# Mutations in a nanobody designed against an actinomycete ABM domain

The target was an ABM domain-containing protein from Actinomycetes.

Target sequence: MSFVVVARYRVRPGATDQVLALLDEMAAASRKEPGNRRYRVHQGVEDPRTVVLYEEYDSEADFTAHCASDHFRRLVLEGVVPLLESRDVVRLDPREEVTA

Starting nanobody (VHH), numbered sequentially along the chain: QVQLQESGGGLVQPGGSLRLSCAASGDISRYIIMGWYRQSPGKQRELVATIDSGGSTYHVYSVKGRFTISRENAKNAWYLQMNSLKPEDTGVYYCHALDSSRPDSWGQGTQVTVSS

The two are predicted to dock like this:
């Protein structure tokens, strides 16, 4: 079973392009992690300063390793976090899909 | 809800030392990353140092060798020992914690002023 993370960022005015560039680099690095299944960046349609990440890992331990990585420190802690108004993360268990 | 509170800031002369403390209202053993950021007037908040759940530390180049982050899980606290302070270290220092399942926690900040 996978471990799913959704992160919602509220980007400071004027910083969206810089955050998206850092997150594009973050996505490329994260996809190389042995426990990462998916890392996808989304931008709000009505509010471009809303950025949502969908992340999928083999396990919660793989997400913890992701957060302890050098690329997370460099790109997220040093780069993105100072440019945010807020950052909220939710852990999710996938629900079984309904087939009809 | 976990709350973070900084203490230990103040006015100090160049070359002096301060020790900042971040007290958490809850168990810090579950945080993935604990850290310190600072913000000078007119500038963006910048990372200063981190300590992870395994005890590994990181300090940005401008403070490496002068500042030391540490933690005390039994007291639900982490610290920033700041030695050899310079005027460019002046700013508001914020503690920060990253949890795998909750929004990031921030303190309200403590002022550090380094001037003669």
């Amino acid at each position: 079973m996978s471990f799913v993370v959704v992160a919602r960022y509220r980007v400071r005015p004027g910083a969206t392009d810089q955050v998206l560039a850092l997150l594009d680099e973050m996505a490329a690095a994260s996809r190389k992690e042995p426990g990462n299944r998916r890392y996808r960046v989304h931008q709000g349609v009505e509010d471009p300063r809303t950025v949502v990440l969908y992340e999928e890992y083999d396990s919660e331990a793989d997400f913890t390793a992701h957060c302890a990585s050098d690329h997370f420190r460099r790109l997220v802690l040093e780069g993105v976090v100072p440019l945010l108004e807020s950052r909220d993360v939710v852990r999710l268990d996938p629900r079984e899909e309904v087939t009809a | 809800q976990v709350q973070l509170q900084e203490s230990g800031g103040g006015l100090v002369q160049p070359g002096g030392s301060l020790r900042l403390s971040c007290a958490a209202s809850g168990d810090i053993s579950r945080y993935i990353i604990m850290g310190w950021y600072r913000q000078s007037p007119g500038k963006q908040r910048e990372l200063v140092a981190t300590i992870d759940s395994g005890g590994s530390t990181y300090h940005v180049y401008s403070v490496k060798g002068r500042f030391t982050i540490s933690r005390e899980n039994a007291k639900n606290a982490w610290y920033l020992q700041m030695n050899s302070l310079k005027p460019e270290d002046t700013g508001v220092y914020y503690c920060h914690a990253l949890d795998s399942s909750r929004p990031d926690s921030w303190g309200q900040g403590t002022q550090v002023t380094v001037s003669s």

The site spanned a helical surface, including target F63, C67, F72, R73, L77, E78 and V81, and a neighbouring strand running from R87 to R91. Every structure and binding outcome described here was computed, not measured. Each variant was built on and compared with the incumbent, the best design up to that point.

## L98D/S100T

In the binder's CDR3, L98 packed against target F72 and R87, and S100 against target R91. With aspartate and threonine in their places, the modelled interaction became much weaker. No reliable pose emerged. A carboxylate beside F72 was plausibly costly, although the two mutations were not separated.

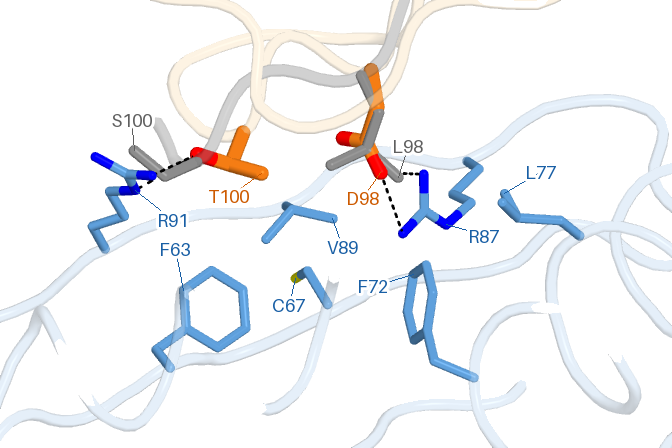
L98D/S100T near target F72, R87 and R91, with old side chains gray, new ones orange and target residues blue. Here and below, any dashes link polar atoms that lie close in one sampled model; a bond that most other predictions lack is treated as absent in the text.

## Y58A

Binder Y58, in CDR2, packed against and hydrogen-bonded to target R73 and E78. Truncation to alanine sharply weakened the modelled interaction. The binder could not be placed with confidence, suggesting that the ring and its hydroxyl had anchored it.

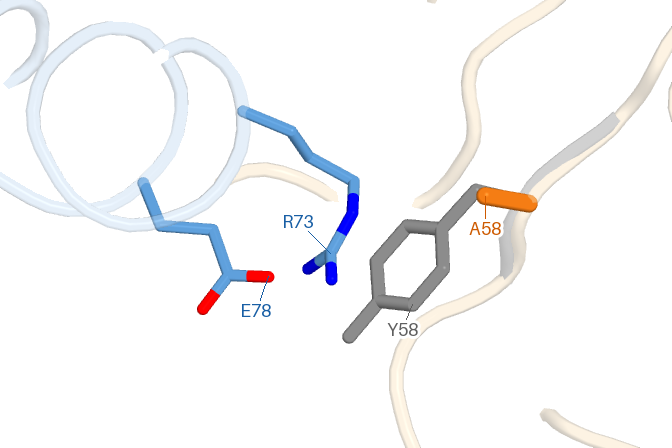
Y58A laid onto the earlier pose, beside target R73 and E78.

## L98G/D104E

Binder L98 lay against target F72 and R87, while CDR3 neighbour D104 formed a salt bridge with that arginine. The double mutant's modelled interaction was far weaker. Its pose was uncertain; lost packing, a looser loop or the longer acid could each have contributed.

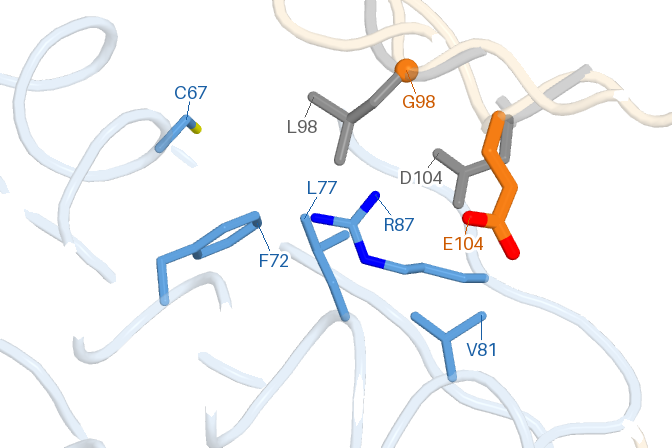
L98G/D104E laid onto the earlier pose, near target F72 and R87.

## S100R

Binder S100 rested against target R91. Arginine here strengthened the modelled interaction, and this variant became the incumbent. R100 formed a salt bridge with target E60 and a hydrogen bond with T64, apparently reaching partners too distant for serine.

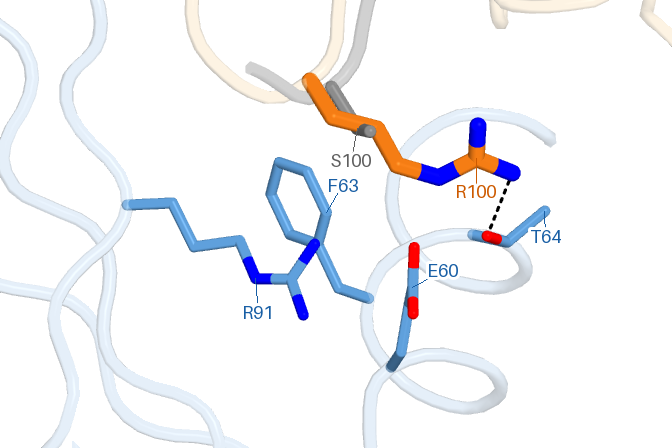
S100R with target E60, F63, T64 and R91.

## T50S/Y58V

In CDR2, binder T50 grazed target L77, and Y58 packed on target R73 and hydrogen-bonded to E78. Shortening both made the modelled interaction much weaker. S50 only brushed target R73 and L77; V58 still touched R73 but lost the E78 bond. That loss was a likely contributor, though T50S was never tested alone.

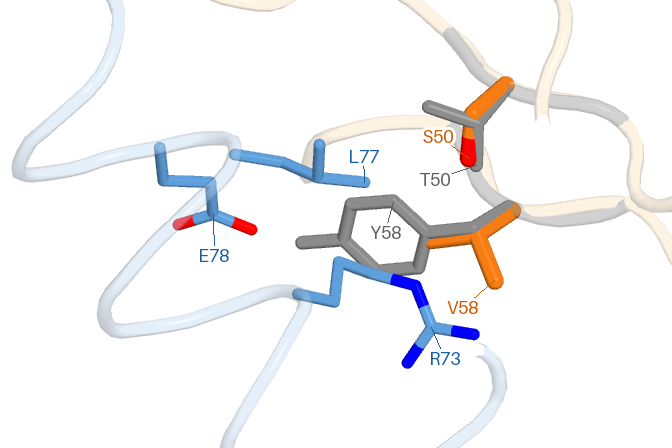
T50S/Y58V with target R73, L77 and E78.

## R100Y

Binder R100 engaged target E60 and T64. With tyrosine instead, the modelled interaction weakened. Y100 packed on target F63 and R91 and hydrogen-bonded to T64, but in this background the added packing apparently did not repay the loss of E60.

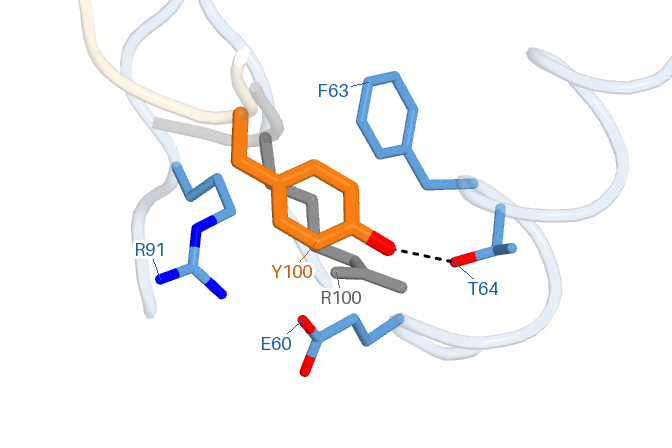
R100Y with target E60, F63, T64 and R91.

## D52Y/L98Y

Binder D52, in CDR2, lay at the fringe of target A68, and L98 contacted target F72 and R87. Two tyrosines left the modelled interaction essentially unchanged, so the incumbent stayed. Y52 packed on A68, Y98 added a hydrogen bond to R87 while keeping leucine's contacts, and binder I33 reached F72. These additions brought no net benefit, for reasons the contacts did not reveal.

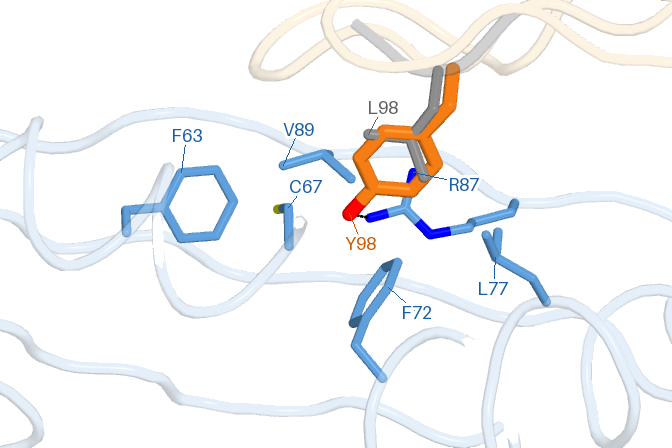
L98Y with target F72, R87 and their neighbours.

## I33E

Binder I33, in CDR1, packed against target L77. Glutamate caused a steep fall in the strength of the modelled interaction. No dependable pose remained, probably because a charge was poorly accommodated against this nonpolar patch.

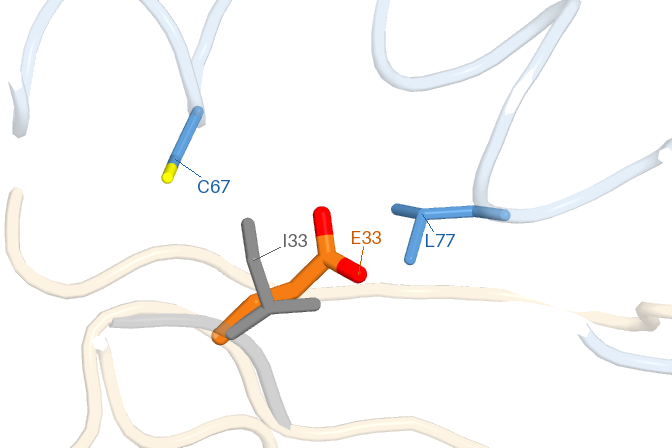
I33E laid onto the earlier pose, near target C67 and L77.

## L98F/R100Y

Binder L98 contacted target F72 and R87, and R100 bonded to target E60 and T64. Introducing two aromatic residues gave a stronger modelled interaction and a new incumbent. F98 retained leucine's partners, while Y100 packed on target F3, F63 and R91 and hydrogen-bonded to E60. Because R100Y alone had been unfavorable, L98F made the difference in the tyrosine background, perhaps by seating the loop so that Y100 fitted better.

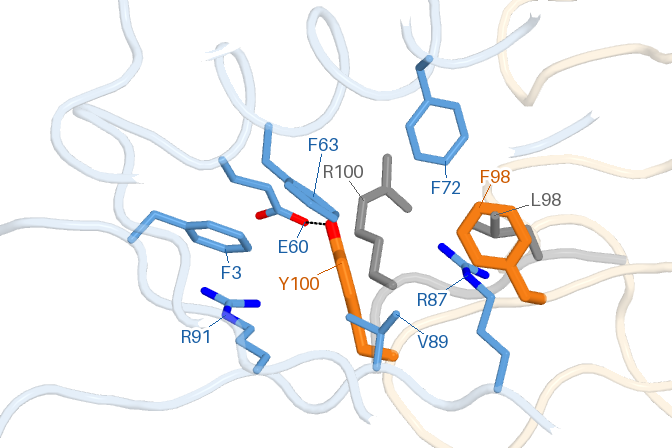
L98F/R100Y with target F3, E60, F63, F72, R87 and R91.

## Y100E

Binder Y100 touched target F3, F63 and R91 and bonded to E60. The modelled interaction was much weaker with glutamate. E100 kept contact with F63 and formed a salt bridge with R91, but lost F3 and sat close to the like-charged E60. Repulsion and reduced packing probably outweighed the new ion pair.

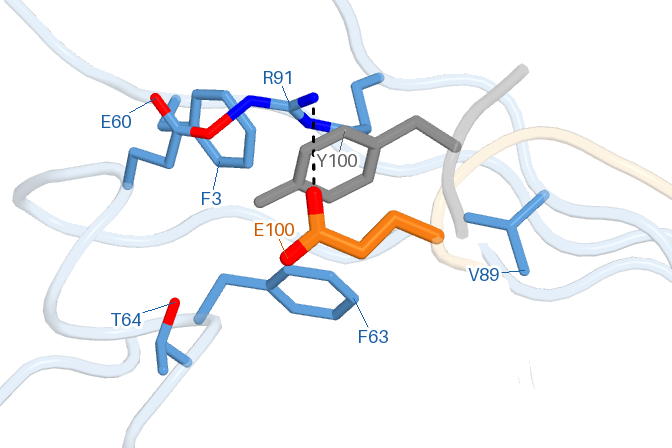
Y100E with target F3, E60, F63 and R91.

## R30D

Binder R30, in CDR1, had no persistent contact with the target. Reversing its charge weakened the modelled interaction. D30 made no lasting contact either, so direct contacts offered no explanation.

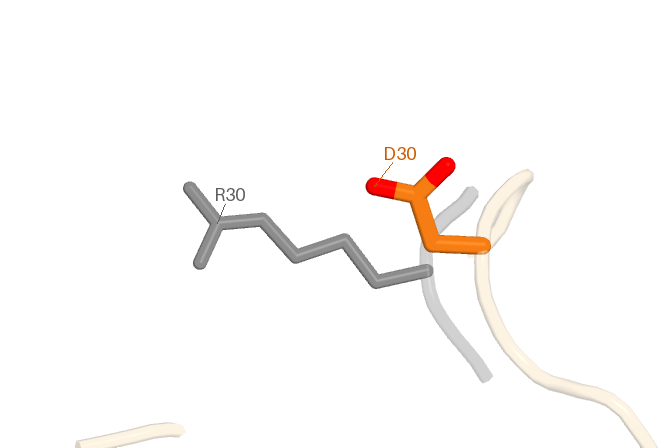
R30D, with no target residue near enough to be drawn.

## Y100F/D104E

Binder Y100 hydrogen-bonded to target E60 and packed on F3, F63 and R91; D104 held target R87 through packing, a salt bridge and a backbone hydrogen bond. Changing both greatly weakened the modelled interaction. F100 lost steady contact, and E104 merely skimmed target E85 and S86. Elsewhere, binder I32 met target F63, binder I33 met target C67, and binder A97 bonded to target R87 through the backbone. The binder had apparently shifted, but neither mutation could be singled out.

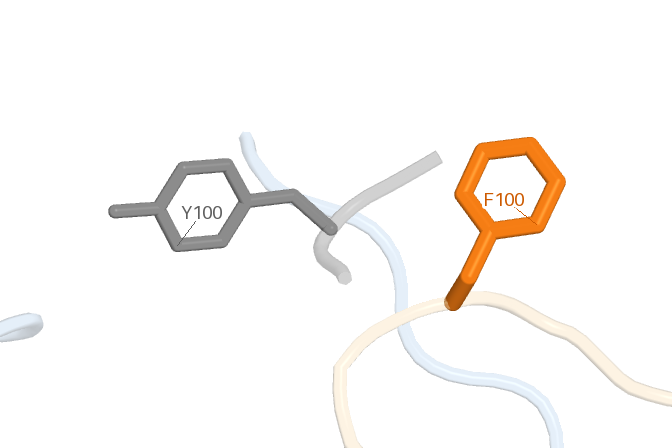
Y100F, with the old binder laid onto the new pose and no target residue near enough to be drawn.

## S101G

Binder S101, in CDR3, made only glancing contact with target V89. Removing its side chain made the modelled interaction stronger, and the variant took over as incumbent. G101 formed a backbone-to-backbone hydrogen bond with V89, and binder Y100 gained packing there, although binder P103 loosened from target D88. Glycine's conformational freedom probably let the loop settle against the strand.

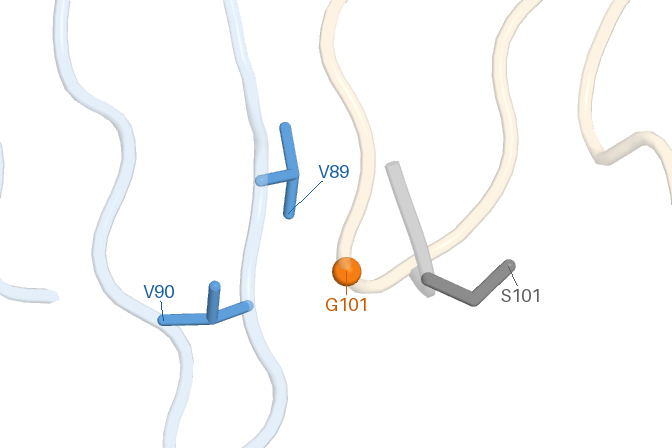
S101G beside target V89 and V90.

## Y58L

Binder Y58 lay on target R73 and hydrogen-bonded to E78. Leucine left the modelled interaction far weaker. L58 packed on both residues but could not supply the hydrogen bond, suggesting that nonpolar bulk was no substitute for tyrosine.

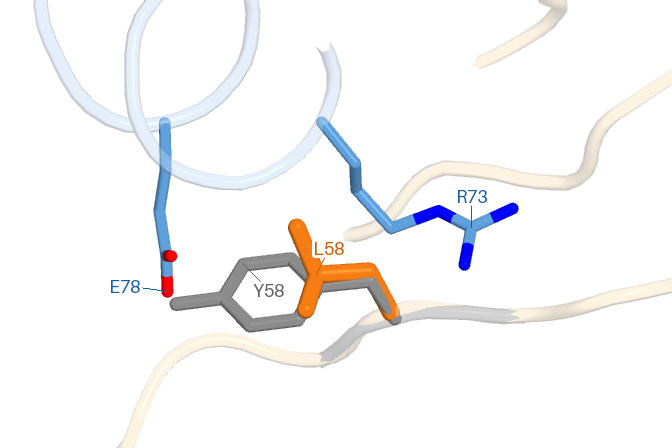
Y58L with target R73 and E78, the old binder laid onto the new pose.

## F98Y/R102Y

Binder F98 packed on target F72 and R87, while R102, also in CDR3, skirted target R87, D88 and V89. Tyrosines at both positions produced a much weaker modelled interaction. Y98 added V89 packing and a hydrogen bond to R87, whereas Y102 stayed peripheral. Binder I33 and P103 gained contact with target L77 and D88, respectively, but binder Y100 lost its bond to target E60. That loss may have mattered; Y98 had been tolerated in another background, and neither mutation was isolated.

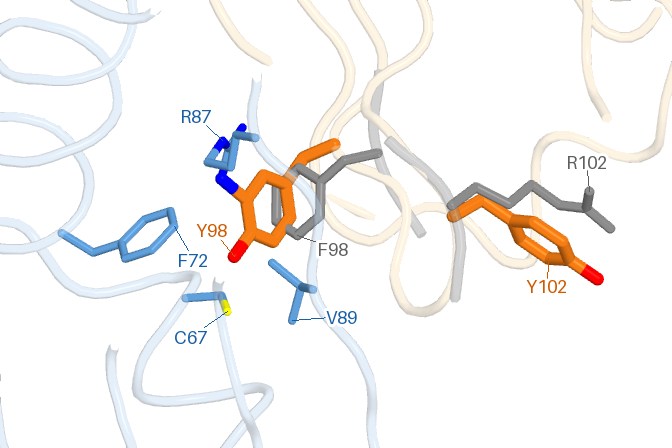
F98Y/R102Y with target C67, F72, R87 and V89.

## P103N

Binder P103 lightly touched target R87 and D88. On substitution with asparagine, the modelled interaction weakened substantially. N103 hydrogen-bonded to target D88 and the V89 backbone, and binder I33 gained target F72 and L77. However, binder Y100 lost target F3, E60 and V89, suggesting that proline had held CDR3 in a productive shape.

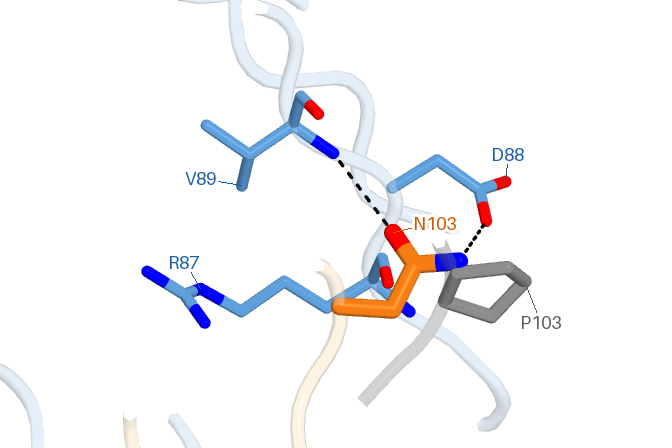
P103N with target R87, D88 and V89.

## D104H

Binder D104 was paired with target R87 through both side chain and backbone. Histidine yielded a far weaker modelled interaction. No convincing pose was found, consistent with a need for a short acidic residue at this arginine.

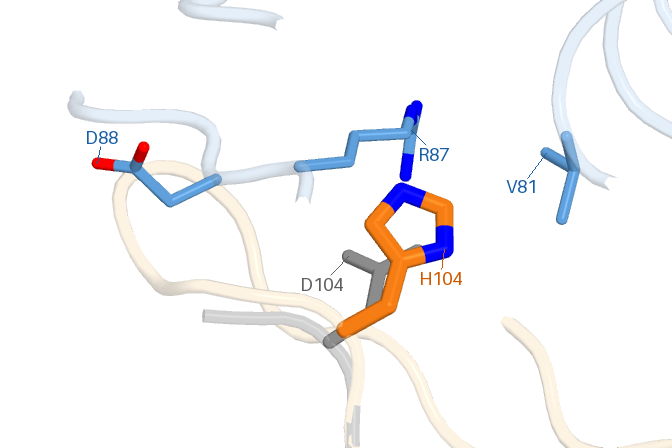
D104H laid onto the earlier pose, near target V81, R87 and D88.

## T50M

Binder T50 had only slight contact with target L77. Methionine weakened the modelled interaction considerably. M50 packed on target R73 and L77, and binder I33 and Y58 gained contacts nearby. Yet binder I32, L47 and Y100 lost their packing on target C67, L77 and F3, respectively, so the longer side chain probably displaced the wider interface.

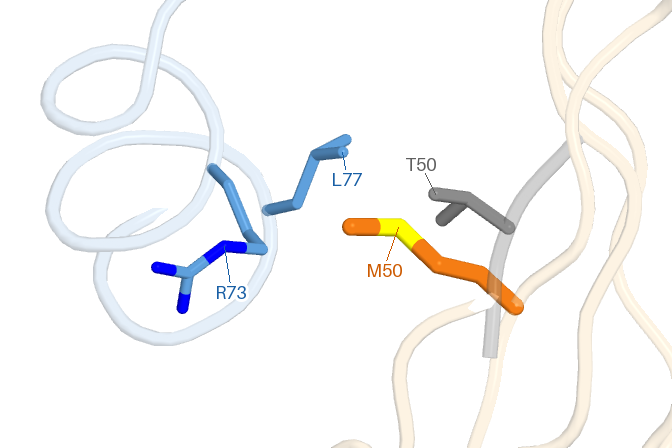
T50M with target R73 and L77.

## Final design

The best design was the S101G variant, carrying L98F/S100Y/S101G relative to the start. Its modelled interaction was much stronger than the original's, and its interface was predicted with confidence.

Final sequence: QVQLQESGGGLVQPGGSLRLSCAASGDISRYIIMGWYRQSPGKQRELVATIDSGGSTYHVYSVKGRFTISRENAKNAWYLQMNSLKPEDTGVYYCHAFDYGRPDSWGQGTQVTVSS

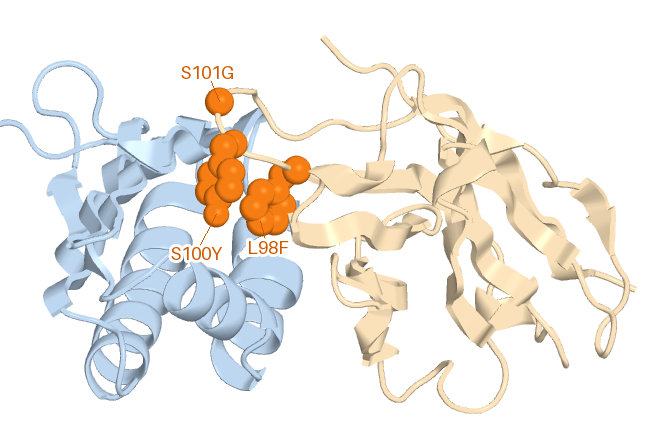
The final complex, with the target pale blue, the binder pale orange and side chains that differ from the start as orange spheres.

## What the predictions favored

On the helical surface, the predictions favored tyrosine at binder position 58, packing on target R73 and hydrogen-bonding to E78. Binder I32 covered target C67, while framework residues Y37, L47 and W106 covered target L77, E78, V81 and P82, with Y37 also bonding to the L77 backbone. These four binder residues were never varied.

In CDR3, they favored phenylalanine at 98 against target F72 and R87 and, alongside it, tyrosine at 100, reaching target F3, F63, V89, R91 and E60. Glycine at 101, proline at 103 and aspartate at 104 suited the strand, providing backbone bonds to target V89 and R87 and a salt bridge with R87.

The predictions disfavored acidic residues at binder positions 30, 33 and 100, aliphatic replacements at 58, methionine at 50, and the tested replacements for P103 and D104. New local contacts generally failed to help when established ones were lost elsewhere.